Design review of a nanobody against a Clostridium NifX family protein

The target was a predicted Fe-Mo cluster-binding protein of the NifX family, from Clostridium.

Target sequence: MSYRIAVGSGDGVFVDQHFATALQFLIYEVNGEEYDFIESRSNRIDCECSEYHKNKFSPLTEKINDCRAVLVGRIGPGAQNALKEQGIDSYDIQESIDVALEKLIDYYNKTDSKLKI

Starting nanobody, numbered sequentially along the chain: QVQLQESGGGLVQPGGSLRLSCAASGFTVSTANLYWVRQAPEKGLEWVSTILGPGGLTYYADSVKGRFTVSRDNAKNTLYLQMNSLKPEDAAQYYCAKLRNSISDDPDKYRGQGTQVTVSS

Structure prediction before any mutation:
Amino acid sequence: MSYRIAVGSGDGVFVDQHFATALQFLIYEVNGEEYDFIESRSNRIDCECSEYHKNKFSPLTEKINDCRAVLVGRIGPGAQNALKEQGIDSYDIQESIDVALEKLIDYYNKTDSKLKI
Amino acid sequence: QVQLQESGGGLVQPGGSLRLSCAASGFTVSTANLYWVRQAPEKGLEWVSTILGPGGLTYYADSVKGRFTVSRDNAKNTLYLQMNSLKPEDAAQYYCAKLRNSISDDPDKYRGQGTQVTVSS
């Protein structure tokens, strides 16, 4: 079964964005050990400022609600809780996208095998 | 079977221009995330520019913004880096690269052999 990982990257090479201020998420679709870049999702916030004042994480979590996980360089506990409520794992990591994806995909392949039993 | 081959380097005076080419085979440039990196003597690899496959969005290191332009020609399956207003600090071996598609692949096989850019008066 395939799943998606969102990556907070400002350069397309490194995981370097803070979740709350990420300008974009790069979306990768993962199948086993293989992955493909799907699209970039911009986080430019619409001028509906009153909604964002009430729940500052909803615009970001909703943009990636089809993802199993998000990788960013920095994330705070409030954002992690908001993501967890949407069923989205969150990880902070300061590596190249290549290294970060390897680590998470390896981890999921191992843990998914245990859950299957 | 993925191959990347850089060309177009050379000797140029400060303020001059060069266009680097990266001929690709084994994949379609319009669907891949591709990037340029460079390496000066006794330095590590420095990221220069990225172009994303779908959508064609581009990104640049601060040191080259406004001077360099990354582009691609899908009919020729080729990536380009137009370098204007070249400075001595831009002298380096330039490589184009594609991110691997599998965590089991060696990422180094998705980078070309490089082309040398030298900037001197």

All structures and binding outcomes here were predicted by computation, and none was measured in an assay.

The first mutant combined N101G and K109P in CDR3. Binder Asn101 had paired backbone to backbone with target Tyr35 and hydrogen bonded to target Asp36, while binder Lys109 had no lasting contact. The pair was predicted to destabilize the complex severely. No reliable binding pose emerged. A flexible glycine and a restrictive proline could each have disturbed the loop's shape.

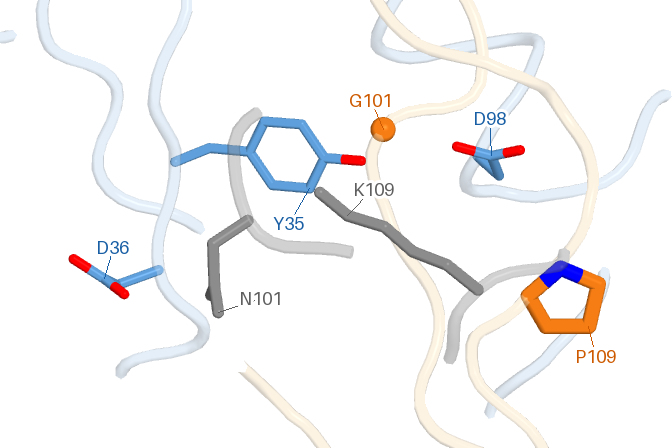
N101G and K109P laid onto the baseline pose near target Tyr35, Asp36 and Asp98, with old side chains gray, new ones orange and target residues blue. In every panel, a dashed line is a polar contact in that particular model; the text counts only contacts that most of the models share.

Next came N33T in CDR1 and G56S in CDR2. Binder Asn33 had rested against target Phe37, and binder Gly56 had no regular partner. The modelled interface improved, and this mutant became the baseline. Thr33 only grazed target Gly12 and Phe37, and Ser56 stayed free, but binder Thr50 and Tyr59 now lay against target Gly12. The benefit may have come from a small resettling of CDR2.

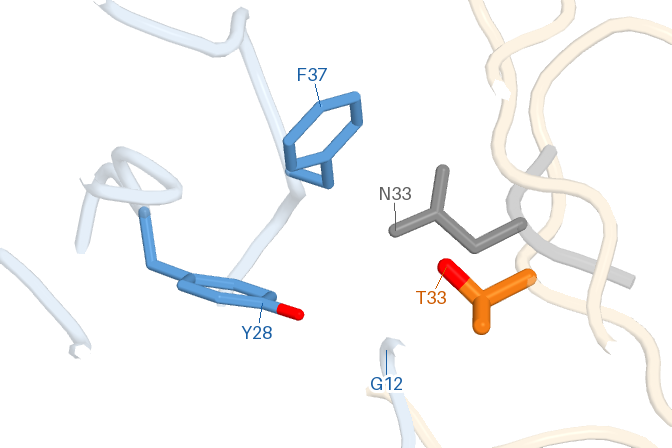
N33T with target Gly12, Tyr28 and Phe37.

P54G in CDR2 was paired with S104R in CDR3. Binder Pro54 had leaned on target Phe37, and binder Ser104 had just reached target Glu33. Computed binding went down. Arg104 formed a salt bridge with Glu33, while Gly54 lost touch with Phe37. The added charge pair apparently did not make up for the missing proline in this setting.

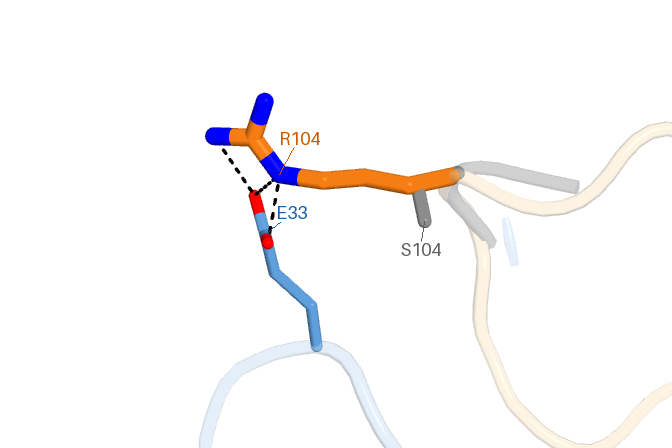
S104R beside target Glu33.

Another mutant carried Y59S in CDR2 with L99S and N101F in CDR3. Binder Tyr59 had covered the target loop from Gly10 to Gly12 and hydrogen bonded to target Gln24. Binder Leu99 had touched target Asp98, and Asn101 had paired with the backbone of target Tyr35. The set was predicted to be strongly deleterious. The nanobody could not be placed with confidence, perhaps because the serines removed too much packing surface or the phenylalanine crowded the backbone pairing.

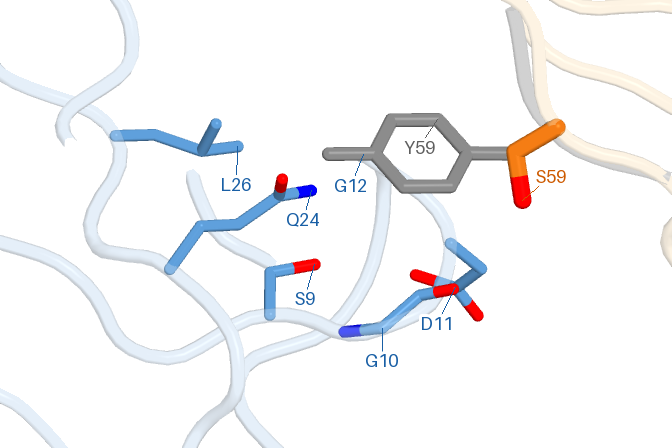
Y59S laid onto the baseline pose, with target Ser9, Gly10, Asp11, Gly12, Gln24 and Leu26.

P54G was then tried with L99Q, replacing the proline on target Phe37 and the leucine against target Asp98. These replacements were predicted to stabilize the complex, and both entered the baseline. Gly54 again made no lasting contact, but Gln99 packed against and hydrogen bonded to target Tyr28 and Asp98. An amide plausibly suited that hydroxyl and carboxylate better than leucine, which can bond to neither, although L99Q was never tested alone.

Other contacts shifted too. Binder Tyr35 gained a hydrogen bond to the backbone of target Gly12, which Tyr59 no longer covered. Binder Arg100 traded its backbone hydrogen bond to target Tyr35 for one from its side chain, and lost its salt bridge with target Asp98.

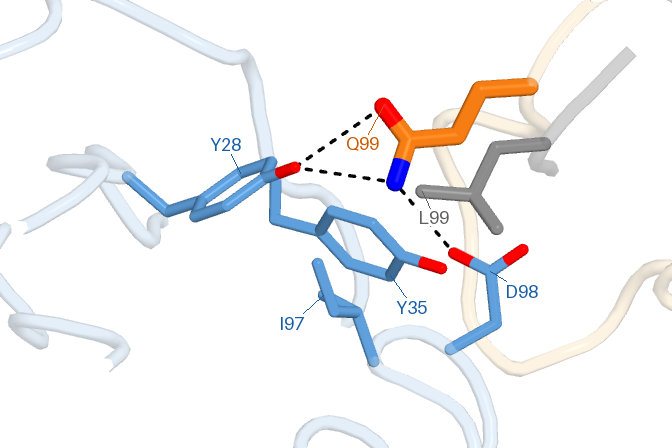
L99Q among target Tyr28, Tyr35, Ile97 and Asp98.

T33I, Y59H and S104Y followed. Binder Thr33 and Ser104 had brushed target Phe37 and Glu33 respectively, while Tyr59 had lain on target Gly10, Asp11 and Gln24, hydrogen bonding to the glutamine. The modelled interface deteriorated sharply. Ile33 packed against Phe37 and Tyr104 against Glu33. His59 stayed on the loop and bonded to the Gly10 backbone, but lost Gln24. The smaller ring may have been costly, though either of the other replacements could have contributed.

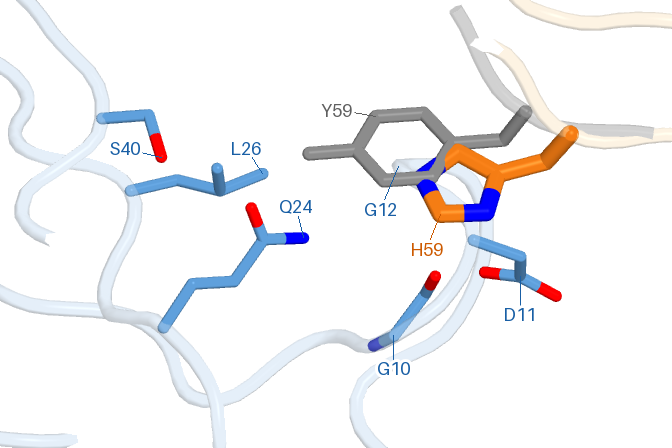
Y59H with target Gly10, Asp11, Gly12, Gln24, Leu26 and Ser40.

G53N and L57M both fell in CDR2, where Gly53 had made glancing contact with target Phe37 and Leu57 with target Ser40. Computed binding fell steeply. Asn53 lay against Phe37 and bonded to its backbone, while Met57 skimmed target Gln24 and Ser40. Binder Tyr59 regained target Gly12, but binder Tyr35 lost its hydrogen bond there. These contacts did not readily explain so large a drop.

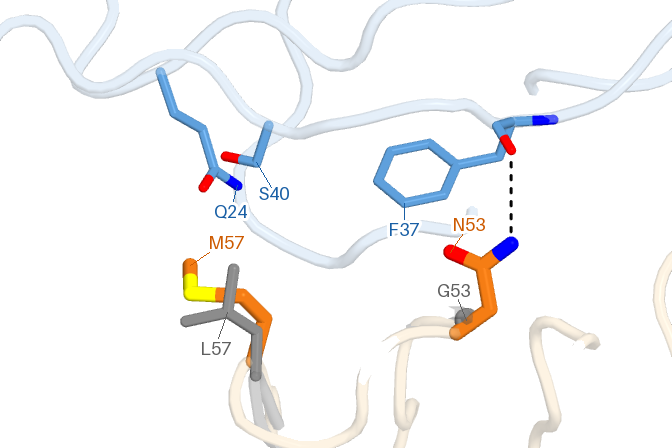
G53N and L57M near target Gln24, Phe37 and Ser40.

N101G was next combined with I103S. Binder Asn101 and Ile103 had paired with the backbones of target Tyr35 and Glu33 respectively, and the isoleucine had nestled among target Glu33, Tyr35, Glu102 and Ile105. The mutant was predicted to destabilize the complex greatly. It gave no dependable pose. Loosening the backbone while removing a hydrophobic anchor probably left this stretch of CDR3 poorly held.

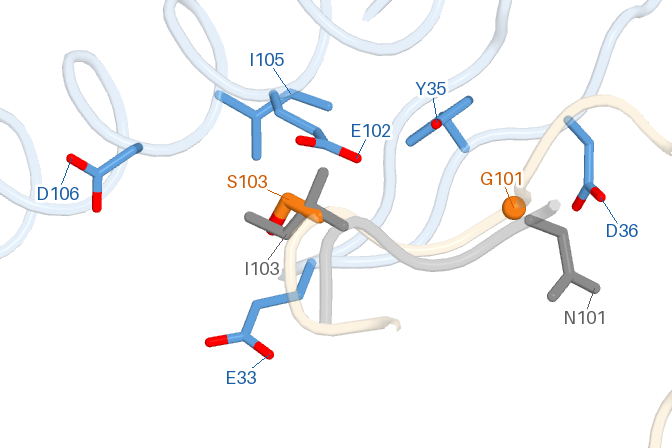
I103S and N101G with target Glu33, Tyr35, Asp36, Glu102, Ile105 and Asp106.

T50I in CDR2 came with R100Y in CDR3. Binder Thr50 had hydrogen bonded to the backbone of target Asp11. Arg100 had bonded to target Tyr35 and the target Asp98 backbone, and formed a salt bridge with target Glu102. The combination was predicted to be highly deleterious. No convincing pose was found. Isoleucine lacks the hydroxyl and tyrosine the positive charge, so either loss could have been responsible.

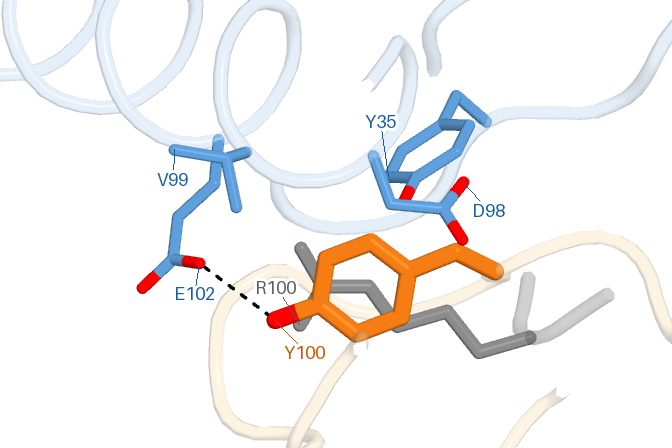
R100Y with target Tyr35, Asp98, Val99 and Glu102.

G53F, Y59A and R100E replaced the glycine near target Phe37, the tyrosine on target Gly10, Asp11 and Gln24, and the arginine at target Asp98 and Glu102. Computed binding dropped far below the baseline. The binding geometry was left uncertain. Glutamate would likely be repelled by those acidic neighbours, alanine would leave the loop uncovered, and phenylalanine might not fit where glycine had.

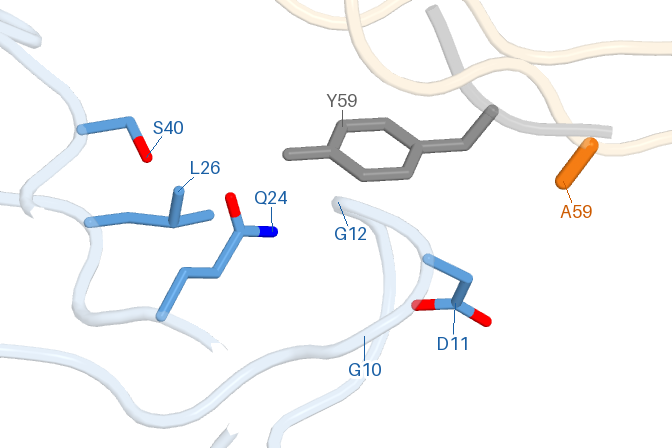
Y59A with target Gly10, Asp11, Gly12, Gln24, Leu26 and Ser40.

T31N in CDR1 was tried with Q99F and N101G. Binder Thr31 had no persistent contact, Gln99 had bonded to target Tyr28 and Asp98, and Asn101 had paired with target Tyr35. The modelled interface deteriorated badly. The pose was too uncertain to assign contacts, but phenylalanine could not have kept the glutamine's hydrogen bonds. Every mutant that replaced Asn101 lost its pose, although each also carried other replacements.

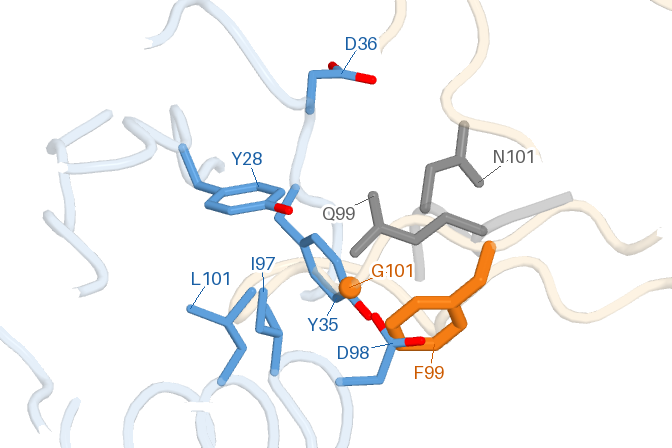
Q99F and N101G laid onto the baseline pose, with target Tyr28, Tyr35, Asp36, Ile97, Asp98 and Leu101.

Y59F and I103T altered the tyrosine bonded to target Gln24 and the isoleucine seated against target Glu33, Tyr35, Glu102 and Ile105. The pair was predicted to be roughly neutral and was not carried forward. Phe59 lost the hydrogen bond but covered target Gly10 to Gly12 and Gln24. Thr103 kept the backbone pairing and most of the packing, adding a hydrogen bond to the Glu33 backbone, and binder Pro107 reached target Asp98. A six-membered aromatic ring and a branched side chain seemed sufficient, though a gain and a loss could have cancelled.

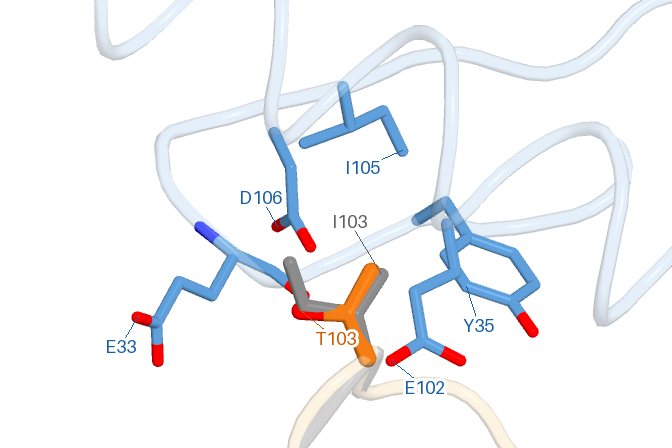
I103T among target Glu33, Tyr35, Glu102, Ile105 and Asp106.

Y59F was also paired with Y35H in CDR1. Binder Tyr35 had rested on target Val13 and bonded to the target Gly12 backbone, while Tyr59 had spanned the same loop and target Gln24. This mutant was predicted to destabilize the complex markedly. His35 scarcely reached Gly12 and Val13, and Phe59 lay on the loop and target Leu26. Binder Thr50 lost its bond to target Asp11 and Gln99 left target Tyr28, although Asn101 bonded to target Asp36 and Ile103 met target Asp106. Since Y59F had been tolerated alongside I103T, the histidine was the likelier cause.

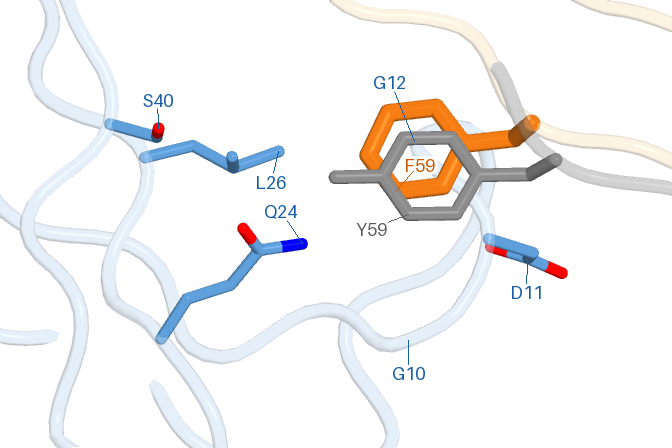
Y59F with target Gly10, Asp11, Gly12, Gln24, Leu26 and Ser40.

Y35T and Y59R replaced the same binder tyrosines, which together had covered target Gly10 to Val13. Computed binding went down substantially. Arg59 kept the packing on target Gly10 and Asp11 and the bond to target Gln24, and added a bond to the Gly10 backbone. Thr35 lost steady contact altogether, again suggesting that this position needed tyrosine's reach.

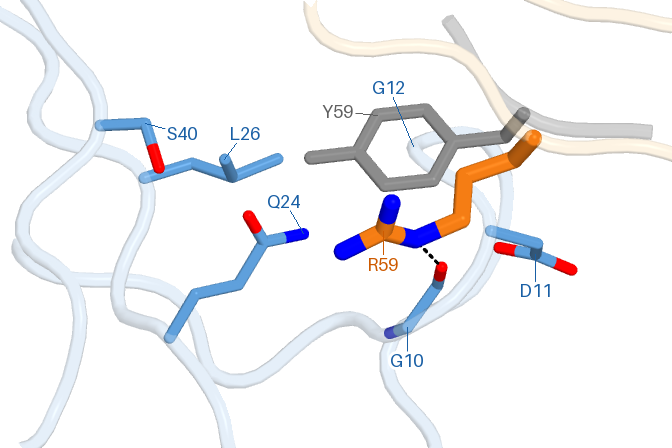
Y59R with target Gly10, Asp11, Gly12, Gln24, Leu26 and Ser40.

T33N and S56G, which restored starting residues, were combined with S104R. Binder Thr33 had lightly touched target Phe37, Ser56 had no regular partner, and Ser104 had grazed target Glu33. The set was predicted to be beneficial and became the baseline. Asn33 packed against Phe37 and hydrogen bonded to target Tyr28, Gly56 stayed free, and Arg104 formed a salt bridge with Glu33.

Earlier, the opposite replacements at 33 and 56 had been favored, and S104R had been part of a losing pair. Context may account for this, since Gln99 was now present and Asn33 shared Tyr28 with it through a bond absent at the start. No single replacement could be given the credit.

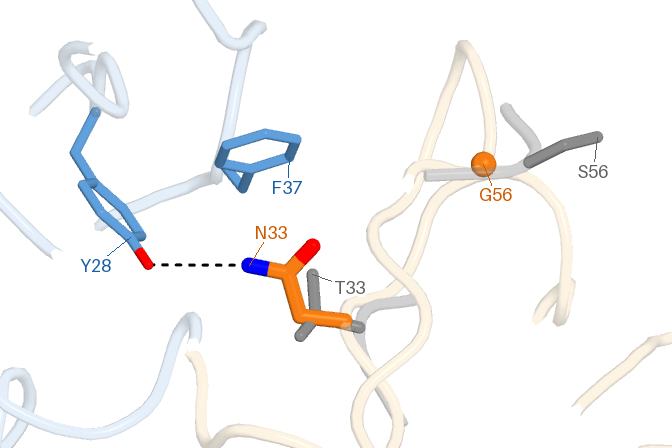
T33N and S56G with target Tyr28 and Phe37.

Y35D, Y59R and R100D were then made together. Binder Tyr35 had held target Gly12 and Val13, Tyr59 had contacted target Gly10, Asp11 and Gln24, and Arg100 had engaged target Tyr35, Asp98 and Glu102. The modelled interface deteriorated drastically. No trustworthy pose remained. Aspartate was probably too short at position 35 and repelled by the target's acidic side chains at position 100.

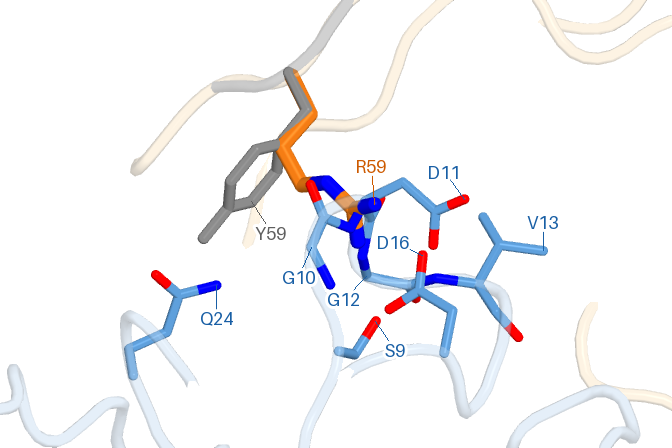
Y59R laid onto the baseline pose, with target Ser9, Gly10, Asp11, Gly12, Val13, Asp16 and Gln24.

The best design overall was the baseline produced by T33N, S56G and S104R, which differed from the start by P54G, L99Q and S104R. Its predicted binding was far better than the starting nanobody's, and its interface was modelled with confidence.

Final sequence: QVQLQESGGGLVQPGGSLRLSCAASGFTVSTANLYWVRQAPEKGLEWVSTILGGGGLTYYADSVKGRFTVSRDNAKNTLYLQMNSLKPEDAAQYYCAKQRNSIRDDPDKYRGQGTQVTVSS

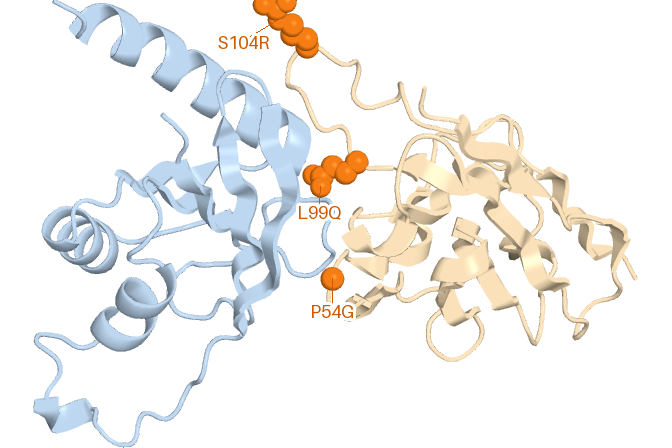
The whole final complex, with the target pale blue, the binder pale orange and side chains that differ from the start as orange spheres.

Over the target loop from Gly10 to Val13, the predictions favored aromatic cover and hydrogen bonds to the backbone. Binder Tyr35, framework Trp47 (never varied), Thr50 and Tyr59 supplied these, and phenylalanine was tolerated at 59 in one pairing. Around target Tyr28 and Asp98 they favored amides, with binder Gln99 bonding to both and Asn33 to the tyrosine. Asn33 and the unvaried binder Leu52 also covered target Phe37.

Further along CDR3, the predictions favored positive charge facing the target's acids, with Arg100 at target Glu102 and, less certainly, Arg104 at target Glu33. They also favored keeping the backbone pairing through binder Asn101 and Ile103, with a branched side chain at 103 against target Tyr35 and Ile105. They argued against shorter side chains at binder position 35, small ones at 59, added bulk at 53, and the loss of Thr50, Arg100 or Asn101. All of these preferences were inferred from mutants with several replacements, and added contacts alone did not reliably raise computed binding.